User: The target is a rhodanese domain-containing protein from Eubacteriales.

Target sequence: MREEKLLNYLKTSCHGRENRKSGRELARTLGIHVKDLQKLVKRLRKKKKPIASDQYGYYYAATAAELCDSMDFLQGMADGLMEDIRNMRGSLNSYREKEGEQNG

Starting nanobody, numbered sequentially along the chain: QVQLVESGGGLVQPGGSLRLSCAASGFPISTYKVSWVRQAPGEGFEWVSSISRYGVVVDGDSAKGRFTTSRDDAKNTLYLQMSNLQPEDTGVYYCATAKYTGSGYEYDSWGQGTQVTVSS

Folding the sequences together gives this model.
């Protein structure tokens, strides 16, 4: 019900990038918390609905190009997280050195 | 290292055709959005077309109906098939990777360009 309400609102009132709405505005319109909105968007995407987003908000993609732009935005965030993980992995060596000292 | 090399430019008569190639090395060409961009003498850059990492092509106004952008992932090469060329199409044609910056795209890596000249 909430999921379908969000989908219908995006299709009718947020169709295309120029009609994107912030997560705060969408949550207010639907009478839900922003955290719940994010969960609904994930569920819709899992069902292959073309729910696009960027740093300014959410919209129903009007074209394949708009969806690809949103996927590139999400890829950029994913790339940043992978870089963080890689850097954090580099820190593991200090723990191996401390474990060696403790065993000694 | 990312490297792009354009080729296939030349002199052609109005109404003629050319196929430009953009060979990528150091990375799979399909890991970036890649654009064709041109620069006429004494003018700024004009976006011609783009292909997303997912294979979706978007044409600029100058390319619609005349130019076809494609990508061959096995050859790691982007193509621009140009037809019905006119003198206004004269310029240096570049391929460039596009990087999403959060509010739009910036061109990241550029080739050296290939000259296209359309004159009778």
């Amino acid at each position: 019900m909430r999921e379908e309400k969000l989908l219908n609102y995006l299709k009718t009132s947020c169709h295309g990038r120029e009609n994107r709405k912030s997560g705060r505005e969408l949550a207010r319109t639907l009478g839900i918390h922003v955290k719940d909105l994010q969960k609904l968007v994930k569920r819709l995407r899992k069902k292959k609905k073309p729910i696009a987003s960027d740093q300014y908000g959410y919209y129903y993609a009007a074209t394949a190009a708009e969806l690809c732009d949103s996927m590139d935005f999400l890829q950029g965030m994913a790339d940043g997280l992978m870089e963080d993980i890689r850097n954090m992995r580099g820190s593991l060596n200090s723990y191996r050195e401390k474990e060696g000292e403790q065993n000694g | 290292q990312v490297q792009l090399v354009e080729s296939g430019g030349g002199l052609v008569q109005p109404g003629g055709s050319l196929r430009l190639s953009c060979a990528a090395s150091g990375f799979p060409i399909s890991t970036y959005k890649v654009s064709w961009v041109r620069q006429a003498p004494g003018e700024g850059f004009e976006w011609v077309s783009s292909i997303s990492r997912y294979g979706v092509v978007v044409d600029g106004d100058s390319a619609k109906g005349r130019f076809t952008t494609s990508r061959d992932d096995a050859k790691n090469t982007l193509y621009l098939q140009m037809s019905n060329l006119q003198p206004e199409d004269t310029g240096v044609y570049y391929c460039a990777t596009a990087k999403y910056t959060g509010s739009g795209y910036e061109y990241d890596s550029w080739g050296q360009g290939t000259q296209v000249t359309v004159s009778s």

Model: Every structure and outcome here is a computed prediction, not a laboratory measurement.

User: What does the substitution S103K do in the binder's CDR3?

Model: It leaves the complex's predicted stability about the same. Ser103 only grazes the target's Gln55 and Tyr56, while lysine rests against Tyr56. The binder's Tyr100 gains a hydrogen bond to target Arg17, but Gly102 loses its backbone bond to Gln55, so the changes may cancel. The starting design remains the incumbent.

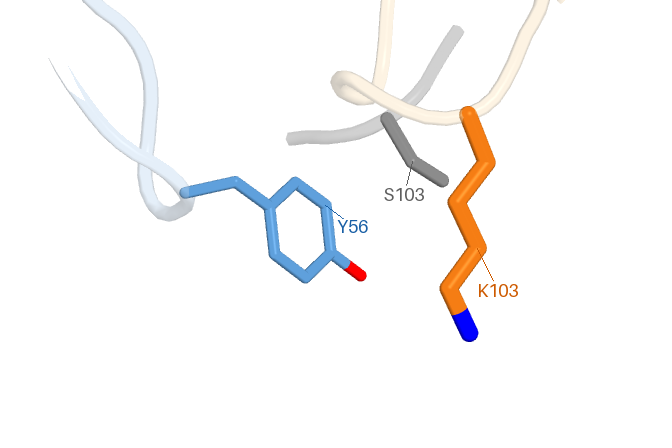
S103K by target Tyr56, with the old binder overlaid on the new pose; old side chains are gray, new ones orange and target residues blue. Here and below, any dashes link polar atoms that lie close in one sampled model; the description keeps to bonds found in a majority of the models.

User: What about S52K in CDR2 with Y105K in CDR3?

Model: The pair is predicted to destabilize the complex and is dropped. In the incumbent, Ser52 lies against target Cys68, and Tyr105 hydrogen-bonds to target Asp69 and Asp72. Lysines might seem suited to this acidic helix, but the variant has no reliable pose, and neither substitution can be singled out.

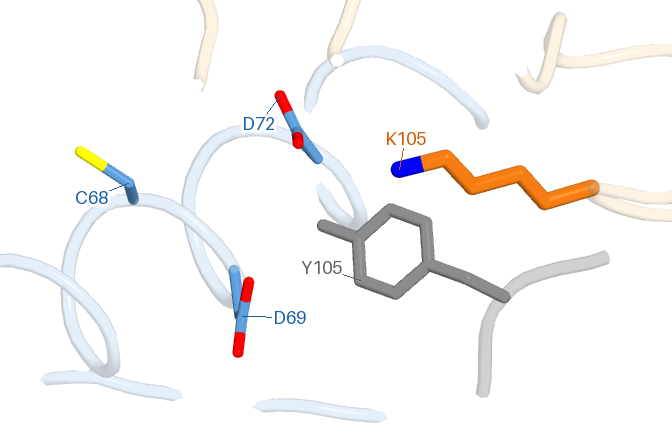
Y105K overlaid on the earlier pose, near target Cys68, Asp69 and Asp72.

User: And K33N, in CDR1?

Model: This is predicted to destabilize the complex, so Lys33 stays. The lysine forms a salt bridge with target Asp69, which the shorter, neutral asparagine cannot reproduce. The variant's placement is uncertain, but this design plausibly depends on that bridge.

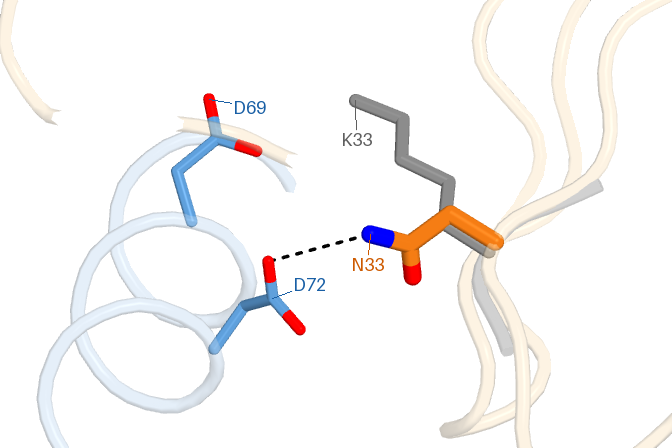
K33N with target Asp69 and Asp72.

User: How do K33P, Y100Q and Y105D fare together?

Model: They are predicted to destabilize the complex and are discarded. They remove the Lys33 bridge, the Tyr100 ring that lies against target Phe73, and the Tyr105 hydrogen bonds. No dependable pose emerges, though an aspartate facing the target's Asp69 and Asp72 could be repelled.

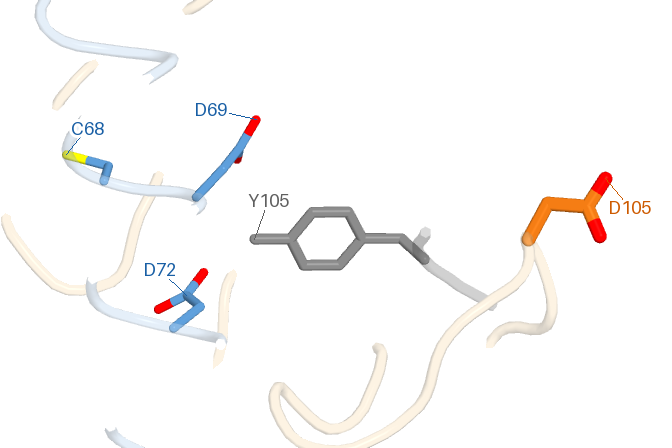
Y105D overlaid on the earlier pose, near target Cys68, Asp69 and Asp72.

User: What happens with S52Y and S103N?

Model: Together they are predicted to stabilize the complex, giving a new incumbent. Where Ser52 meets only target Cys68, tyrosine covers Ala65, Cys68 and Asp69 and hydrogen-bonds to Asp69, which loses its bridge to Lys33. Asn103 hydrogen-bonds to the target's Gln55 and Tyr56, and the binder's Tyr54 gains bonds to Asp72 and the nearby target backbone. This trial cannot divide the credit.

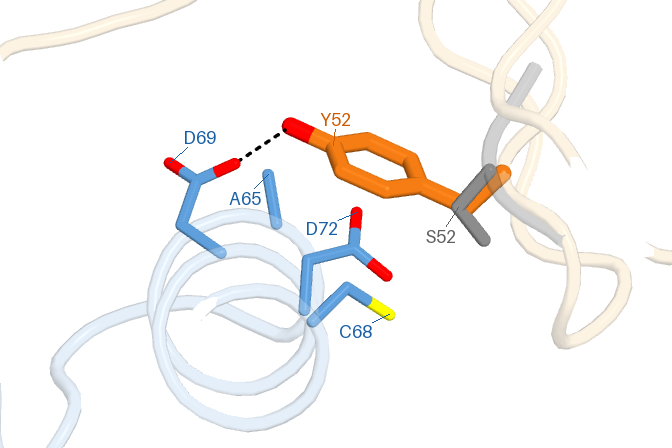
S52Y with target Ala65, Cys68, Asp69 and Asp72.

User: Next, Y52F with V56M, both in CDR2?

Model: The prediction is that they destabilize the complex, so neither is kept. Phenylalanine lacks the hydroxyl that bonds to target Asp69, and methionine is longer than the valine nestled against target Ala64 and Cys68. Either could matter, and the pose is too uncertain to say which.

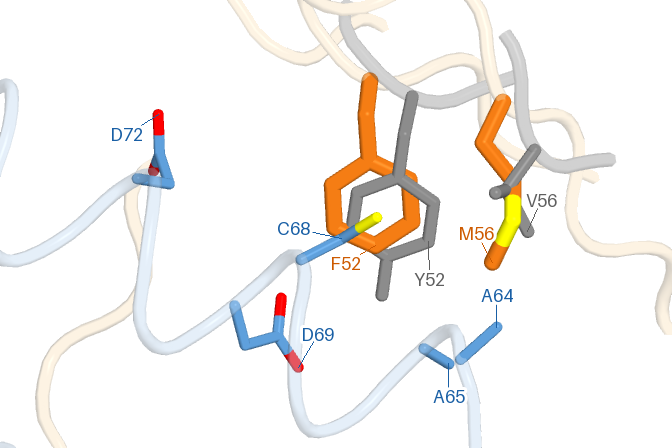
Y52F and V56M with target Ala64, Ala65, Cys68, Asp69 and Asp72.

User: What does R53N do in that loop?

Model: It is predicted to stabilize the complex and joins the incumbent. Arg53 forms a salt bridge with target Asp72 and leans on Gln75, whereas asparagine just brushes Asp72. The binder's Tyr100 now settles against Asp72, but the contacts do not clearly explain why giving up a salt bridge helps.

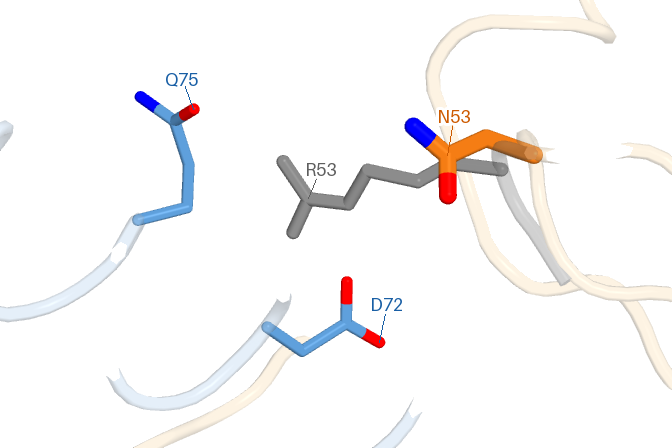
R53N with target Asp72 and Gln75.

User: How about Y54W with N103M?

Model: This pair is predicted to destabilize the complex severely and is set aside. Tyr54 sits against the target's Cys68, Met71 and Asp72 and hydrogen-bonds to Asp72, while Asn103 bonds to target Gln55. Tryptophan is bulkier and methionine cannot replace that polar bond, but without a trustworthy pose the cause stays open.

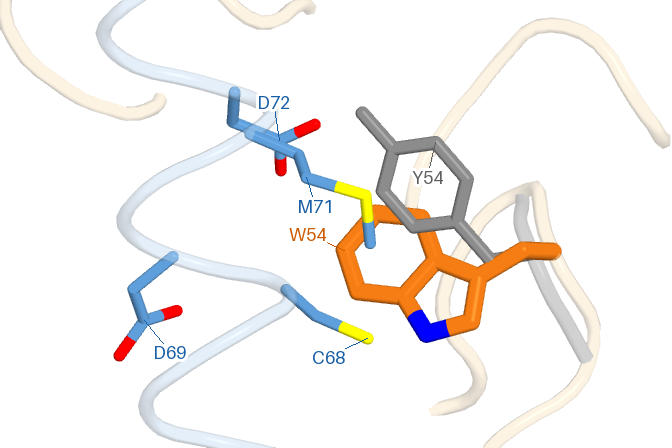
Y54W overlaid on the earlier pose, near target Cys68, Asp69, Met71 and Asp72.

User: And K33R, Y54F and V56L?

Model: A large destabilization is predicted, leaving the incumbent unchanged. Lys33 hardly reaches target Asp69 by now. Phe54 has no donor for target Asp72, and leucine reshapes the contact with Ala64 and Cys68. These are only possible causes, since the binder cannot be placed reliably.

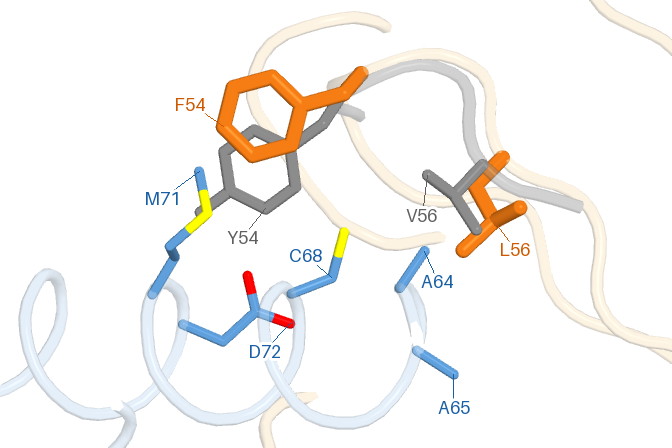
Y54F and V56L with target Ala64, Ala65, Cys68, Met71 and Asp72.

User: What if N53R accompanies Y54W and N103M?

Model: The combination is predicted to stabilize the complex and becomes the incumbent. Arg53 rests on target Gln75. Trp54 spans Cys68, Met71 and Gln75 and, like tyrosine, donates a hydrogen bond to Asp72. Met103 gives up the bond to Gln55 and makes only glancing contact. Arg53 alone separates this design from the earlier Y54W and N103M variant, so its value depends on the other residues, perhaps the adjacent tryptophan.

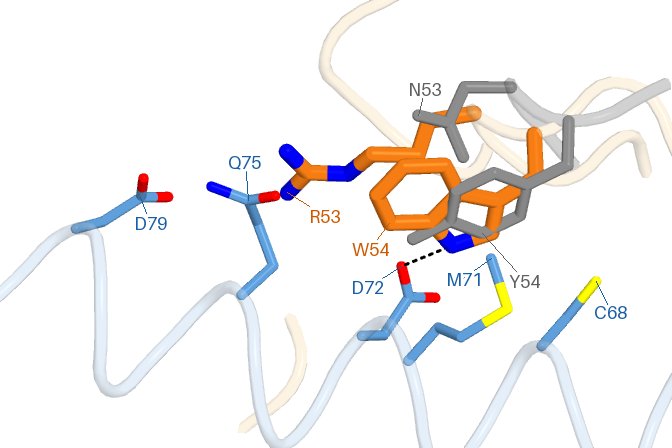
Y54W and N53R with target Cys68, Met71, Asp72, Gln75 and Asp79.

User: What comes of Y52S, W54F and M103S?

Model: They are predicted to destabilize the complex sharply, and none is retained. No convincing pose results. Met103 has little contact to lose, so the likelier causes are the smaller side chain at 52 and the missing hydrogen bonds to the target's Asp69 and Asp72.

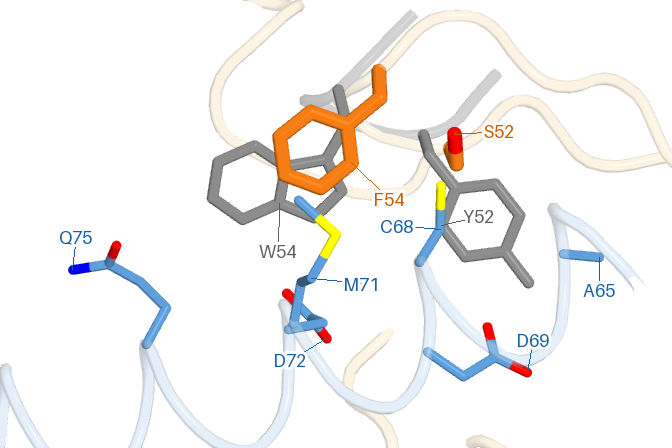
W54F and Y52S with target Ala65, Cys68, Asp69, Met71, Asp72 and Gln75.

User: What about T101L, in CDR3?

Model: It is predicted to destabilize the complex, so the incumbent stands. Neither threonine nor leucine touches the target consistently here, yet Trp54 loses its bond to target Asp72 and its contact with Gln75. The effect seems indirect, perhaps through a shift in the loops.

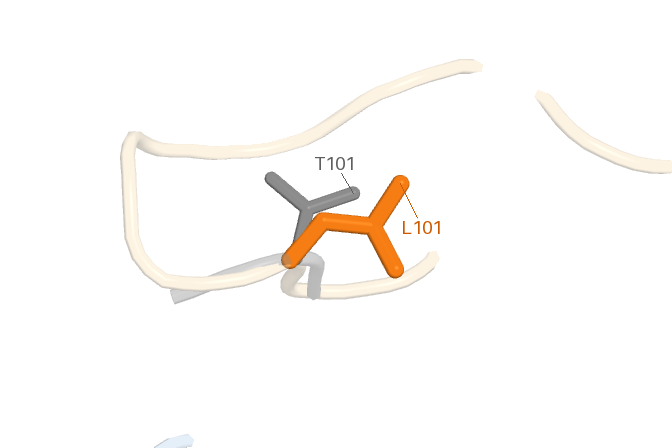
T101L, with no target residue close enough to draw.

User: And R53N with Y105V?

Model: Strong destabilization is predicted, and both are dropped. Arg53 supplies contact with target Gln75, and valine cannot make Tyr105's hydrogen bonds to Asp69 and Asp72. The pose is unresolved, although Asn53 also fares badly in the other trial that combines it with Trp54.

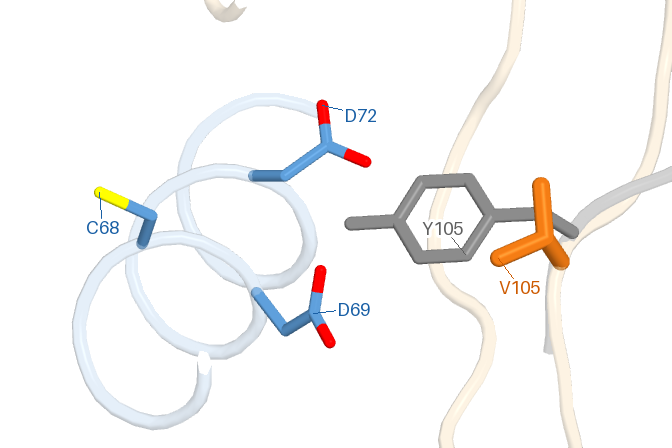
Y105V with target Cys68, Asp69 and Asp72.

User: What does Y52S do alone?

Model: It is predicted to destabilize the complex greatly, so Tyr52 stays. Serine keeps contact with target Cys68 but loses Ala65 and Asp69. The Lys33 bridge to Asp69 returns and Tyr100 bonds to target Asp54, without making up the loss. This isolates Tyr52, whose ring and hydroxyl appear well matched to that stretch of helix.

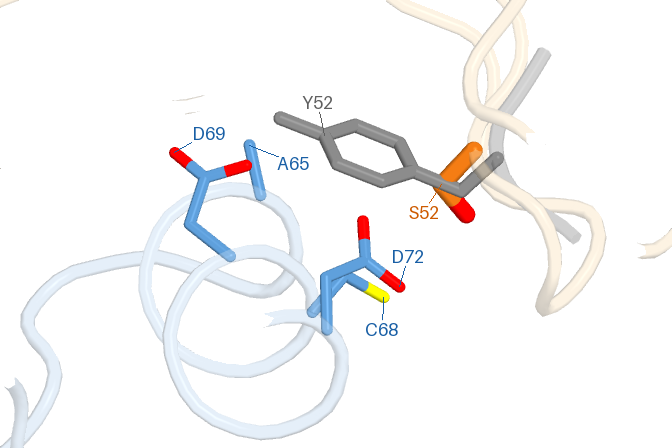
Y52S with target Ala65, Cys68, Asp69 and Asp72.

User: How do G102Y and Y105R fare?

Model: They are predicted to destabilize the complex markedly and are not carried forward. Gly102 bonds through its backbone to target Gln55, possibly in a conformation that suits tyrosine poorly. Arg105 offers positive charge in place of Tyr105's bonds to Asp69 and Asp72, but no reliable pose shows whether it engages them.

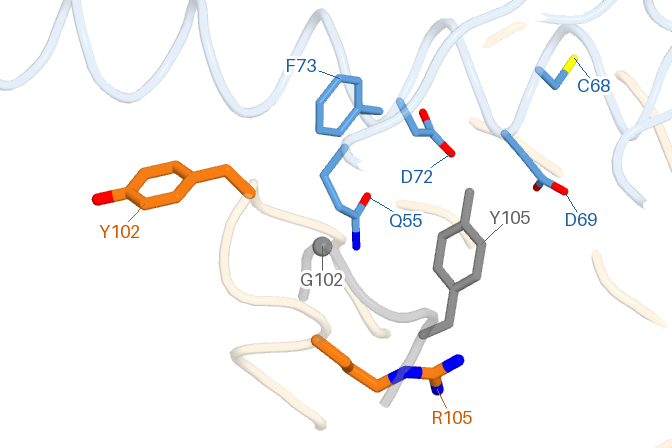
Y105R and G102Y overlaid on the earlier pose, near target Gln55, Cys68, Asp69, Asp72 and Phe73.

User: What about K33G with T101L?

Model: This pair is predicted to stabilize the complex and forms the new incumbent. Lys33 only skims target Asp69, and glycine makes no lasting contact, but the Leu101 backbone now bonds to Asp72. Tyr100 moves from target Phe73 to Gln75, Gly76 and Asp79, hydrogen-bonding to Asp79, while Tyr105 loses its bonds to Asp69 and Asp72. Since T101L alone is unfavorable, removing the lysine may give CDR3 room to rearrange. K33G alone is untested.

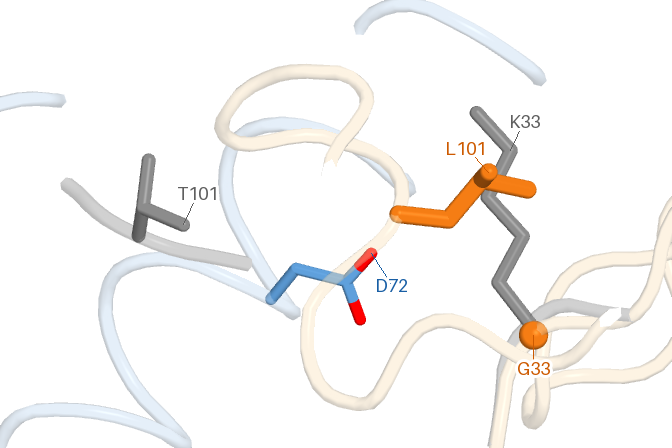
T101L and K33G by target Asp72, with the old binder overlaid on the new pose.

User: And V56I with V58L, in CDR2?

Model: They are predicted to destabilize the complex, so both valines stay. Ile56 meets the same target residues as valine, Ala64 and Cys68, and Leu58 presses on Ala65, which Val58 scarcely reaches. The contacts do not explain the decline, though larger side chains might crowd this surface.

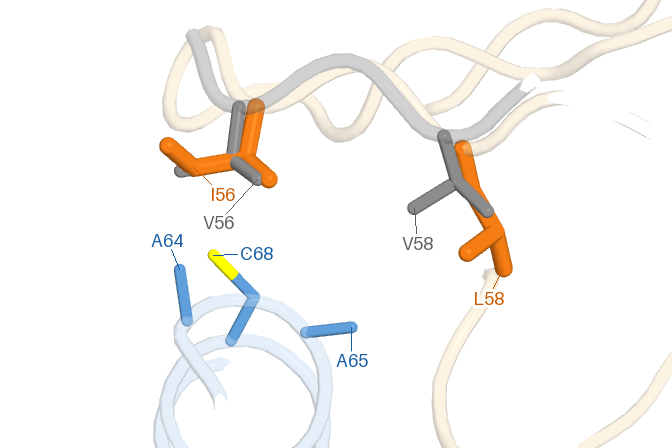
V56I and V58L with target Ala64, Ala65 and Cys68.

User: What do W54N, Y100E and L101Y do?

Model: They are predicted to destabilize the complex heavily and are discarded. Asparagine cannot cover the target's Cys68, Met71 and Gln75 as Trp54 does, glutamate could repel target Asp79, and Tyr101 might disturb the backbone bond to Asp72. With no credible pose, these remain inferences.

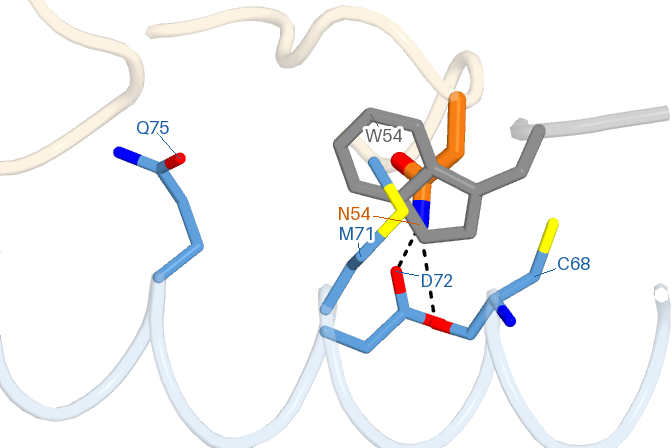
W54N with target Cys68, Met71, Asp72 and Gln75.

User: Which design is best overall?

Model: The one carrying K33G, S52Y, Y54W, T101L and S103M. It is predicted to form a far more stable complex than the starting design, with a confidently modelled interface.

Its sequence: QVQLVESGGGLVQPGGSLRLSCAASGFPISTYGVSWVRQAPGEGFEWVSSIYRWGVVVDGDSAKGRFTTSRDDAKNTLYLQMSNLQPEDTGVYYCATAKYLGMGYEYDSWGQGTQVTVSS

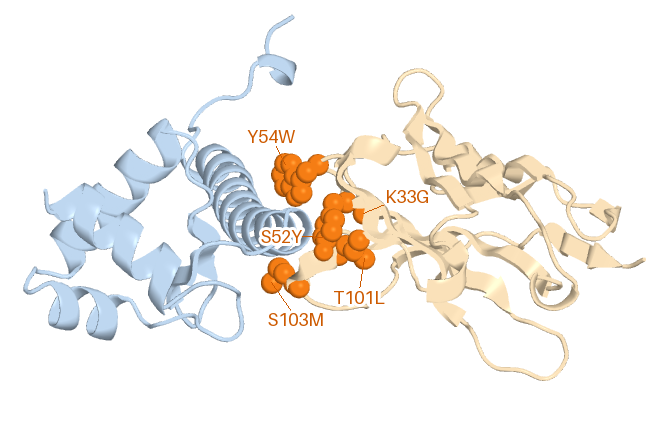
The final complex, with the target pale blue, the binder pale orange and side chains that differ from the start as orange spheres.

User: What does this target want from a binder?

Model: The predictions favor covering its helical surface from Ala64 to Asp79 with aromatic side chains that also donate hydrogen bonds. The binder's Tyr52, the best supported, bonds to target Asp69, Trp54 to Asp72 and Tyr100 to Asp79. Arg53 suits target Gln75 when Trp54 and Met103 are present, and compact Val56 fits against Ala64 and Cys68.

In CDR3, they favor Leu101 paired with Gly33 in CDR1. In that arrangement, the Leu101 and Gly102 backbones bond to target Asp72, and Met103 lies against Asp72 and Phe73.

They disfavor serine at binder position 52. Less certainly, because these substitutions come in groups, they disfavor phenylalanine at 52 or 54, larger residues at 56, and acidic residues facing the target's aspartates. Although the surface is acidic, added positive charge brings no consistent predicted benefit.